The target is a DUF5655 domain-containing protein from Paracoccaceae.

Target sequence: MKIADLRDEIVAAEAKAAFDVLVDGFAALAGFSVQAHEQGFLNSLRIRRGDDFCFAAIPNDEWVLAYIRRPELRRGQLTPESVMAAFPEARLNNKGEIILRIRDAATAARWLEMIRAVA

Starting minibinder sequence: NRKEFVIKFLKFLKKYLIEVAGIPKKEAKEIFKDFLEDNISGAEDISDYDDEILIELLKDLLKKIKEYLKRKQ

In silico complex, binder last:
Amino acid sequence: MKIADLRDEIVAAEAKAAFDVLVDGFAALAGFSVQAHEQGFLNSLRIRRGDDFCFAAIPNDEWVLAYIRRPELRRGQLTPESVMAAFPEARLNNKGEIILRIRDAATAARWLEMIRAVA
Amino acid sequence: NRKEFVIKFLKFLKKYLIEVAGIPKKEAKEIFKDFLEDNISGAEDISDYDDEILIELLKDLLKKIKEYLKRKQ
Repeated sequence: MKIADLRDEIVAAEAKAAFDVLVDGFAALAGFSVQAHEQGFLNSLRIRRGDDFCFAAIPNDEWVLAYIRRPELRRGQLTPESVMAAFPEARLNNKGEIILRIRDAATAARWLEMIRAVA
Repeated sequence: NRKEFVIKFLKFLKKYLIEVAGIPKKEAKEIFKDFLEDNISGAEDISDYDDEILIELLKDLLKKIKEYLKRKQ
């Protein structure tokens, strides 16, 4: 599965733009890799810091669901408190990961800037 | 294998909700996506879960679907 195939799952143009910002932004960070992963109905963008699967993004019709996964949280640089202060709609899921529905490129850029500051 | 069976069953269940129970496609997608957002660690491979975890996830999903259908009557 290619990254373009994930992009094509998105319907809203603003969310497609957000997806492109996330792909390009993560790929530009030193030591990061970005890969499309196929699971059938739950395809995802996997973002690794070295060998650690630290971030993810799931395409949806009108948003991109962004994750800060447990390996990244264990680094102690991003906390639920700090992330939710910057993004009031972010929340913890039942697995202790921070998730945010990103609907536009501006929000995606802010999400990446926060991550870049602690990369 | 059993993990491929679980994935196929989830796809079947979503199709059943739309085609037999008459739930609008958008609402069926939202039920599954909301459930997955809360209960799957990032984009973790469901095939890596052991059988007990998969069974509990399916039970929780069915409970959520039953609650939704009860509200719609």

All structures and binding outcomes here are computed predictions, not experimental measurements.

## Mutant 1: position 40

The starting design is our first reference. We mutate isoleucine 40 to methionine in a binder loop, where the isoleucine packs against target Leu42. The predicted affinity stays about where it was, and the reference stands. Methionine makes the same contact, so either hydrophobic side chain seems adequate, although binder Asp45 loses its salt bridge to target Arg46.

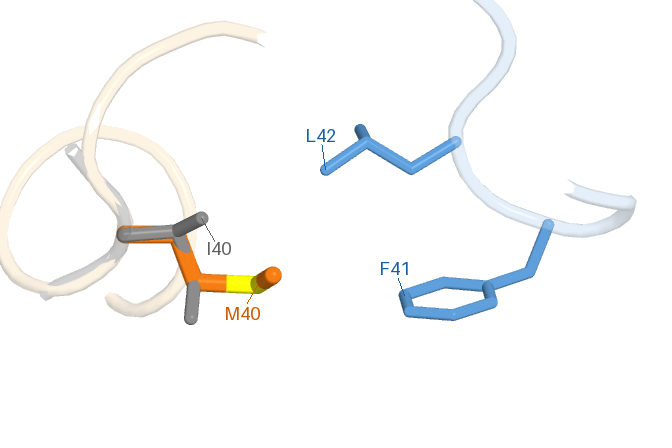
Isoleucine 40 (old side chain, gray) to methionine (new, orange), beside target Phe41 and Leu42 (blue). Each close-up shows one of several predicted models, with close polar atoms joined by dashes; a bond that most other predictions lack is treated as absent in the text.

## Mutant 2: positions 39 and 43

Two binder mutations come together: asparagine 39 to isoleucine and alanine 43 to arginine. Asn39, in the second helix, hydrogen-bonds to target Asn94, and the loop backbone at Ala43 to target Arg46. Predicted affinity turns out lower, with no reliable binding geometry. Isoleucine cannot form a side-chain hydrogen bond, and arginine might repel target Arg46, but we cannot separate the two effects.

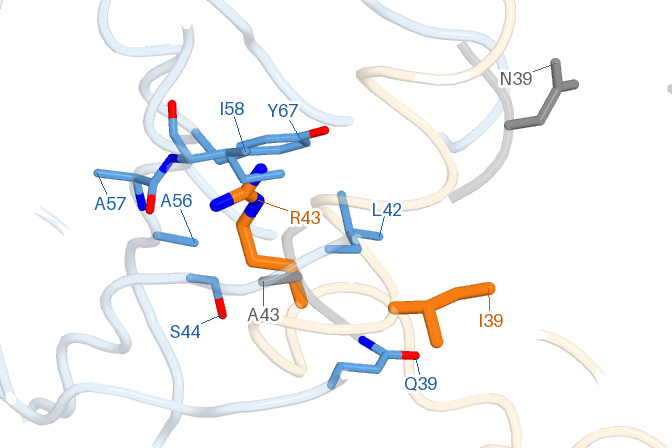
Asparagine 39 to isoleucine and alanine 43 to arginine, overlaid on the reference pose near target Gln39, Leu42 and Tyr67.

## Mutant 3: position 38

Aspartate 38, in the binder's second helix, forms a salt bridge with target Arg91 and a backbone-to-backbone hydrogen bond with target Asn94. With aspartate 38 to glycine, the binder's predicted hold loosens, and its placement becomes uncertain. Glycine probably offers the target too little surface and makes the helix more flexible.

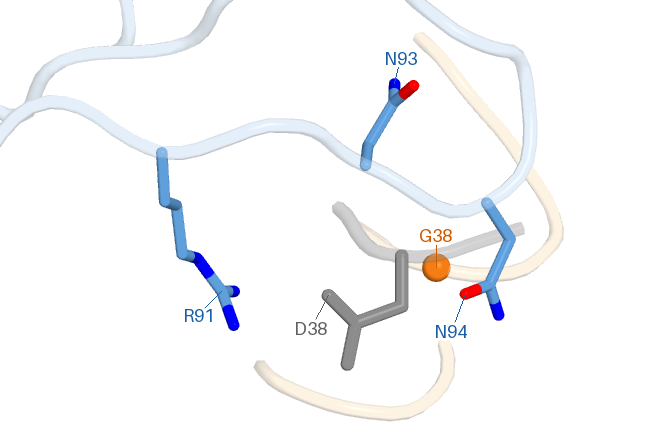
Aspartate 38 to glycine, with target Arg91, Asn93 and Asn94.

## Mutant 4: position 38

The same aspartate, paired with target Arg91, is mutated again. As a variant of the reference, aspartate 38 to methionine is predicted to be a far stronger binder, and it becomes the new reference.

Met38 keeps the backbone bond and packs against target Arg91 and Asn93. Binder Asp34 switches its salt bridge from target Arg101 to Arg91, while binder Glu30 picks up Arg101. The likely lesson is that an arginine offers a surface to pack on as well as a charge, which a neighbor can satisfy.

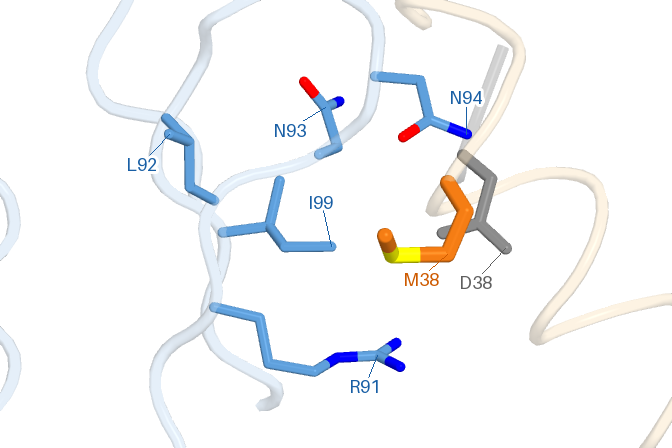
Aspartate 38 to methionine, with target Arg91, Asn93, Asn94 and Ile99.

## Mutant 5: position 46

Binder loop residue Ile46 packs against target Gln39 and hydrogen-bonds to it through the backbone. With isoleucine 46 to phenylalanine, the predicted affinity falls sharply. No dependable complex emerges, so the contacts cannot tell us why the ring fares poorly in this reference.

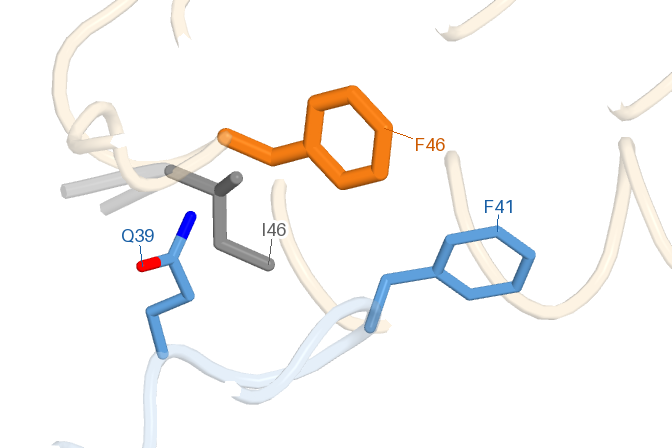
Isoleucine 46 to phenylalanine, with target Gln39 and Phe41.

## Mutant 6: position 44

We shorten glutamate 44 to aspartate in the binder loop, where its backbone hydrogen-bonds to target Gln39. Predicted affinity turns out essentially unchanged, so we keep the glutamate. The backbone at 44 now bonds to target Arg46, which binder Ala43 and Asp45 release. The loop appears able to trade polar partners at little cost.

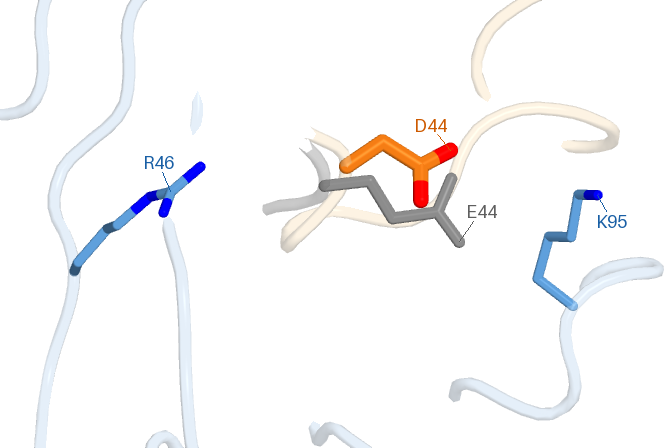
Glutamate 44 to aspartate, with target Arg46 and Lys95.

## Mutant 7: position 38

Binder Met38 lies against target Arg91 and Asn93. With methionine 38 to glutamine, the predicted hold loosens greatly, and the binder has no well-defined position. Glutamine is similar in length but ends in a polar amide. Taken with aspartate and glycine, this suggests that the site rewards a side chain that is both long and nonpolar.

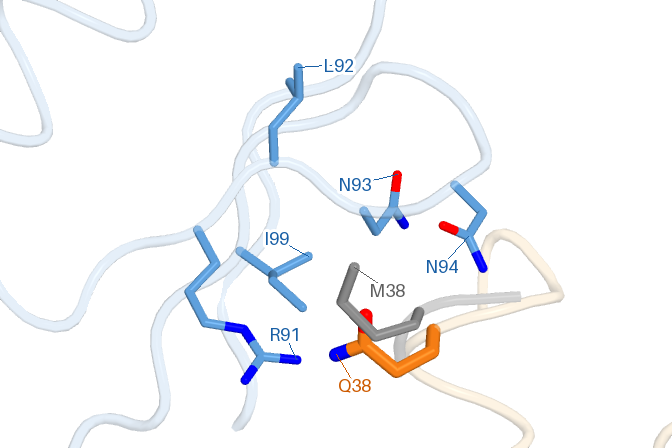
Methionine 38 to glutamine, with target Arg91, Asn93, Asn94 and Ile99.

## Mutant 8: positions 37 and 40

This mutant combines glutamate 37 to alanine with isoleucine 40 to arginine. Binder Glu37 forms salt bridges with target Arg91 and Arg101, packs on Leu65 and Arg101, and bonds to Asn93 through its backbone. Binder Ile40 only grazes target Leu42 and Tyr67.

The pair is predicted to be a much weaker binder, and the complex is too uncertain to inspect. Losing the acid, placing a charge beside hydrophobic residues, or both could be responsible.

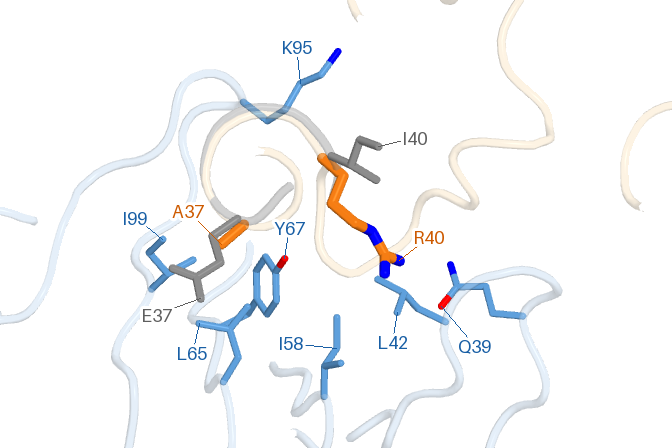
Glutamate 37 to alanine and isoleucine 40 to arginine, with target Leu42, Leu65, Tyr67 and Ile99.

## Mutant 9: positions 33 and 44

We mutate lysine 33 to glutamine and glutamate 44 to arginine. Lys33, in the binder's second helix, hydrogen-bonds to target Asn60 and packs on Trp63, while the binder backbone at Glu44 bonds to target Gln39. The predicted affinity falls.

Gln33 keeps only the packing. Arg44 keeps its backbone bond but sits near the like charge of target Arg69, and binder Ile46 loses contact with target Gln39. Repulsion and the lost contacts are all plausible costs, and neither mutation can be singled out.

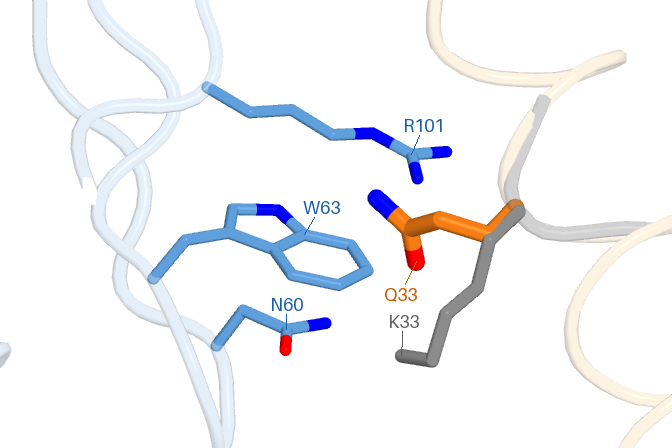
Lysine 33 to glutamine, with target Asn60, Trp63 and Arg101.

## Mutant 10: positions 33 and 42

Here we mutate lysine 33 to aspartate and glycine 42 to proline. Binder Lys33 touches target Asn60 and Trp63, and binder Gly42 makes a backbone hydrogen bond to target Tyr67. Predicted affinity turns out higher, and both mutations pass into the reference.

Asp33 preserves both contacts. Pro42 packs against target Ala56 and Tyr67, with its backbone now bonded to target Arg46. Proline may add surface and stiffen the loop, and aspartate may suit the nearby target arginines, but the credit belongs to the pair.

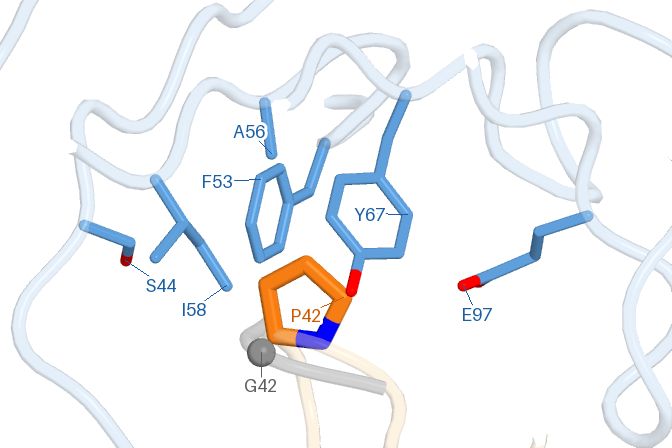
Glycine 42 to proline, with target Phe53, Ala56, Ile58 and Tyr67.

## Mutant 11: positions 29 and 43

The mutations are lysine 29 to serine and alanine 43 to aspartate. Lys29, in the binder's second helix, hydrogen-bonds to target Asn60 and packs on Asp61; binder Ala43 rests on target Phe53. The predicted hold loosens.

Ser29 makes no lasting contact, and binder Asp33 also loses its bond to target Asn60. Asp43 still touches target Phe53 and gains salt bridges to Arg69 and Arg70. These may not repay the losses at Asn60, or the cost of stripping water from an acid beside an aromatic ring.

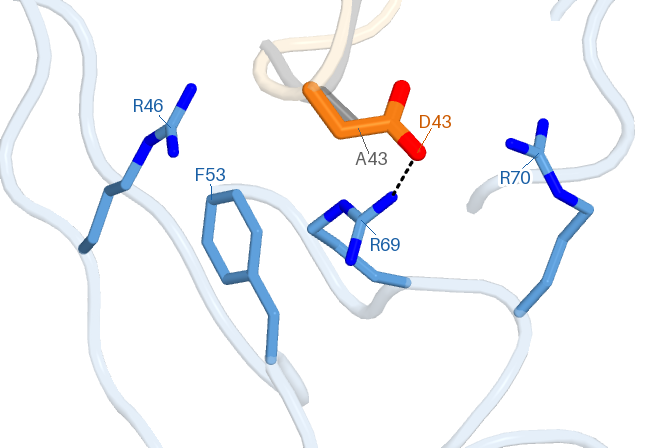
Alanine 43 to aspartate, with target Arg46, Phe53, Arg69 and Arg70.

## Mutant 12: position 49

Binder loop residue Tyr49 just brushes target Lys95. As a variant of the reference, tyrosine 49 to arginine is predicted to be a weaker binder. The arginine finds no consistent partner on the target. Repulsion from the lysine is possible, but the contacts explain little here.

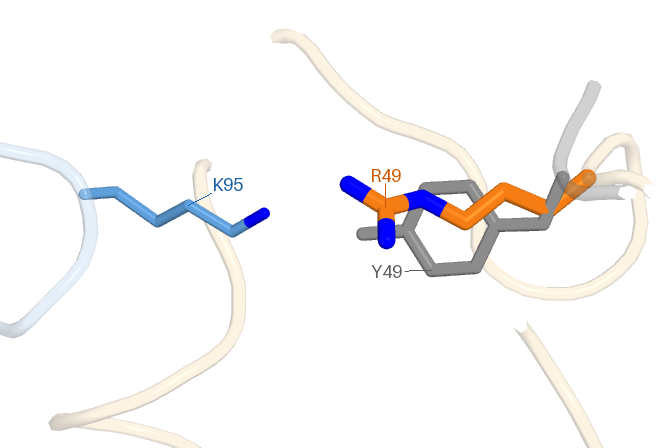
Tyrosine 49 to arginine, with target Lys95.

## Mutant 13: position 37

Binder Glu37 bridges target Arg91 and Arg101 and packs on Leu65 and Arg101. With glutamate 37 to aspartate, the predicted affinity falls. Asp37 packs on target Leu65 and Ile99 and retains the backbone bond to Asn93, but its only salt bridge is to Arg101. Since the charge is the same, glutamate's extra carbon probably supplies the reach needed to engage both arginines.

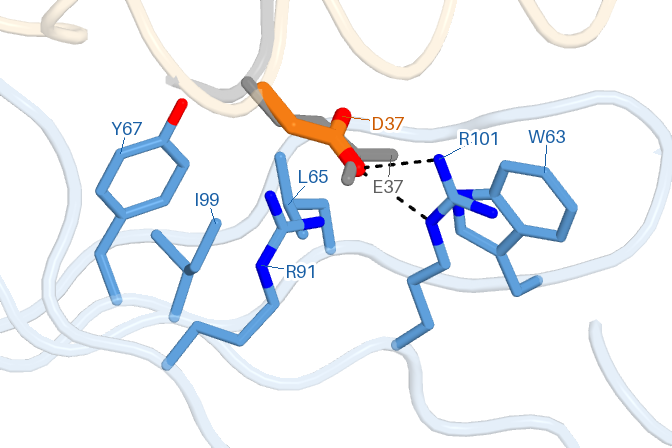
Glutamate 37 to aspartate, with target Leu65, Arg91, Ile99 and Arg101.

## Mutant 14: position 46

We return to isoleucine 46 to phenylalanine, now in a reference where binder Ile46 packs on target Phe41. Predicted affinity turns out higher, and this mutant becomes the reference.

Phe46 packs on target Gln39 and Phe41 and makes a backbone bond to Gln39. The binder's first helix gains contacts too: Lys3 with target Gln39, Ile7 with Gly40, and Lys11 with Phe41. Binder Lys29 leaves target Asn60 and Asp61.

The same mutation was strongly unfavorable in mutant 5, which lacked only Asp33 and Pro42. That pair perhaps positions the loop so that the ring fits.

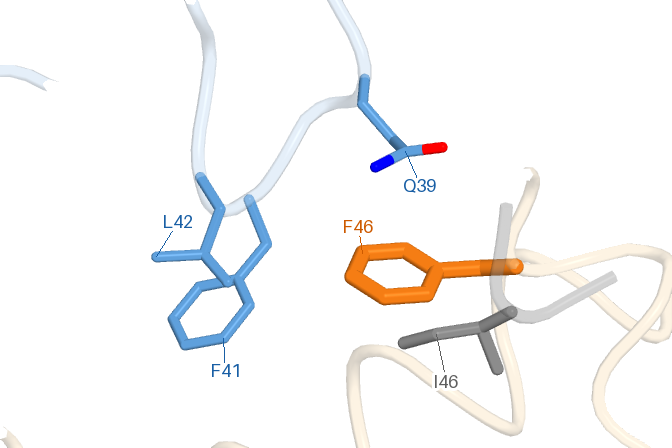
Isoleucine 46 to phenylalanine, with target Gln39, Phe41 and Leu42.

## Mutant 15: position 10

Leu10, in the binder's first helix, packs against target Phe41. With leucine 10 to tyrosine, the predicted hold loosens greatly. Tyr10 still touches that ring, but binder Lys11 and Phe32 no longer do, and binder Phe46 loses its backbone bond to target Gln39. The bulkier residue probably crowds the cluster around target Phe41.

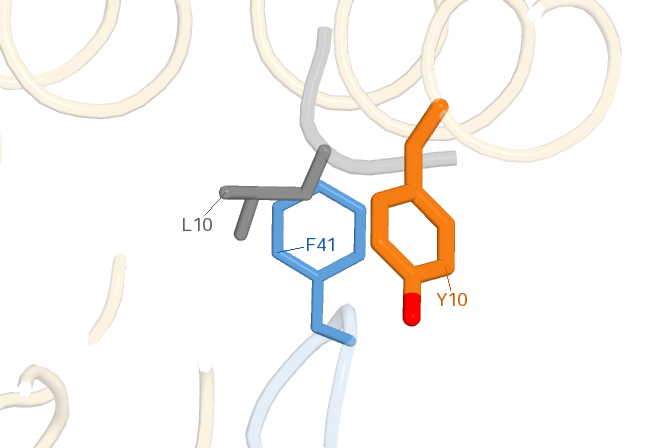
Leucine 10 to tyrosine, with target Phe41.

## Mutant 16: positions 17 and 34

We combine leucine 17 to valine with aspartate 34 to serine. Leu17, in the binder's first helix, has no regular target contact; Asp34, in the second, pairs with target Arg91. This variant is predicted to be a far weaker binder.

Val17 also stays clear of the target, and Ser34 hydrogen-bonds to target Arg101. Target Arg91 loses its salt bridges to both binder positions 34 and 37, and binder Phe32 and Leu36 lose packing on target Phe41 and Leu42, respectively. The missing acid is a plausible cause, though valine, a poorer helix former, could also disturb the binder's fold.

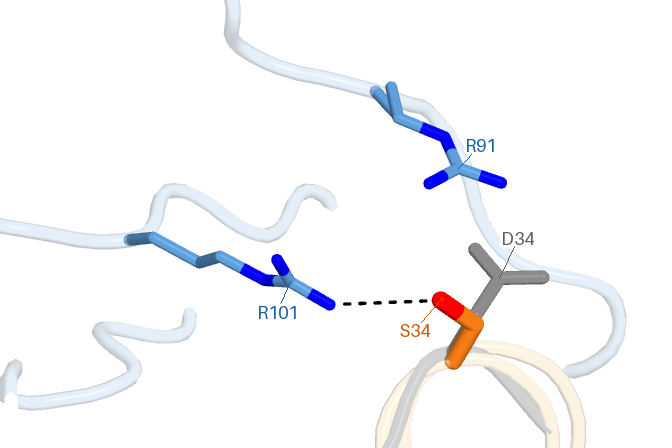
Aspartate 34 to serine, with target Arg91 and Arg101.

## Mutant 17: position 14

Lys14, in the binder's first helix, makes no sustained contact with the target. With lysine 14 to arginine, the predicted affinity stays roughly where it was, and we keep the lysine. Arginine does not engage the target either, so a swap that preserves charge presumably changes little.

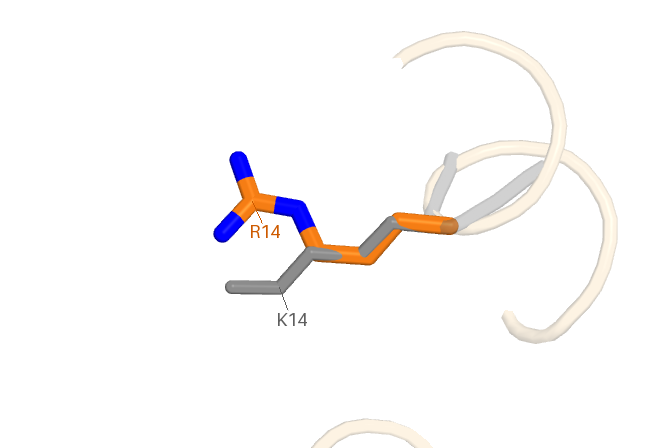
Lysine 14 to arginine, with no target residue near enough to draw.

## What the target asks of a binder

The best design is mutant 14, carrying Asp33, Met38, Pro42 and Phe46. Its interface is modelled with confidence, and it is predicted to bind far more strongly than the starting design.

Final sequence: NRKEFVIKFLKFLKKYLIEVAGIPKKEAKEIFDDFLEMNISPAEDFSDYDDEILIELLKDLLKKIKEYLKRKQ

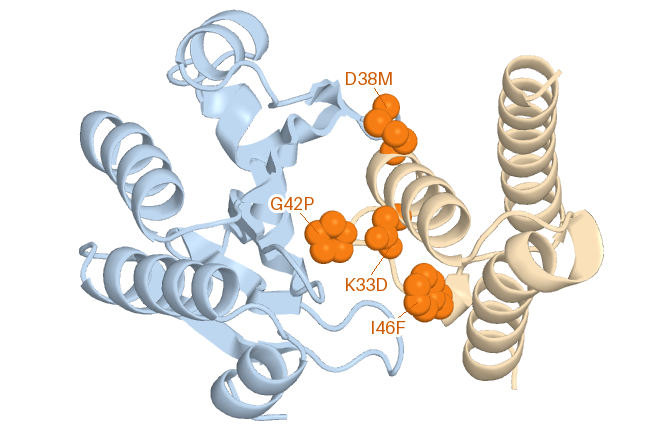
The final complex, with the target pale blue, the binder pale orange and the mutated side chains as orange spheres.

Along the binder's second helix, the predictions favor acids facing target Arg91 and Arg101. Binder Glu37 reaches both, supported by Glu30 and Asp34. Beside them, position 38 does best with nonpolar methionine, rather than aspartate, glycine or glutamine. Binder Asp33 and Asn39 supply hydrogen bonds to target Asn60 and Asn94.

Around target Phe41, the predictions favor a close-fitting hydrophobic cluster of binder Ile7, Leu10, Phe32, Leu36 and Phe46. That last ring helps only in the design that already has Asp33 and Pro42, whose proline lies against target Ala56 and Tyr67. Nearby, binder position 40 accepts isoleucine or methionine, and position 44 either acid.

The predictions argue against shortening binder Glu37, enlarging Leu10 to tyrosine, or replacing Tyr49 with arginine. Arginine at binder positions 40, 43 or 44, near several basic target residues, also looks unfavorable, as does removing the acid at 34, although each was tested only alongside another mutation.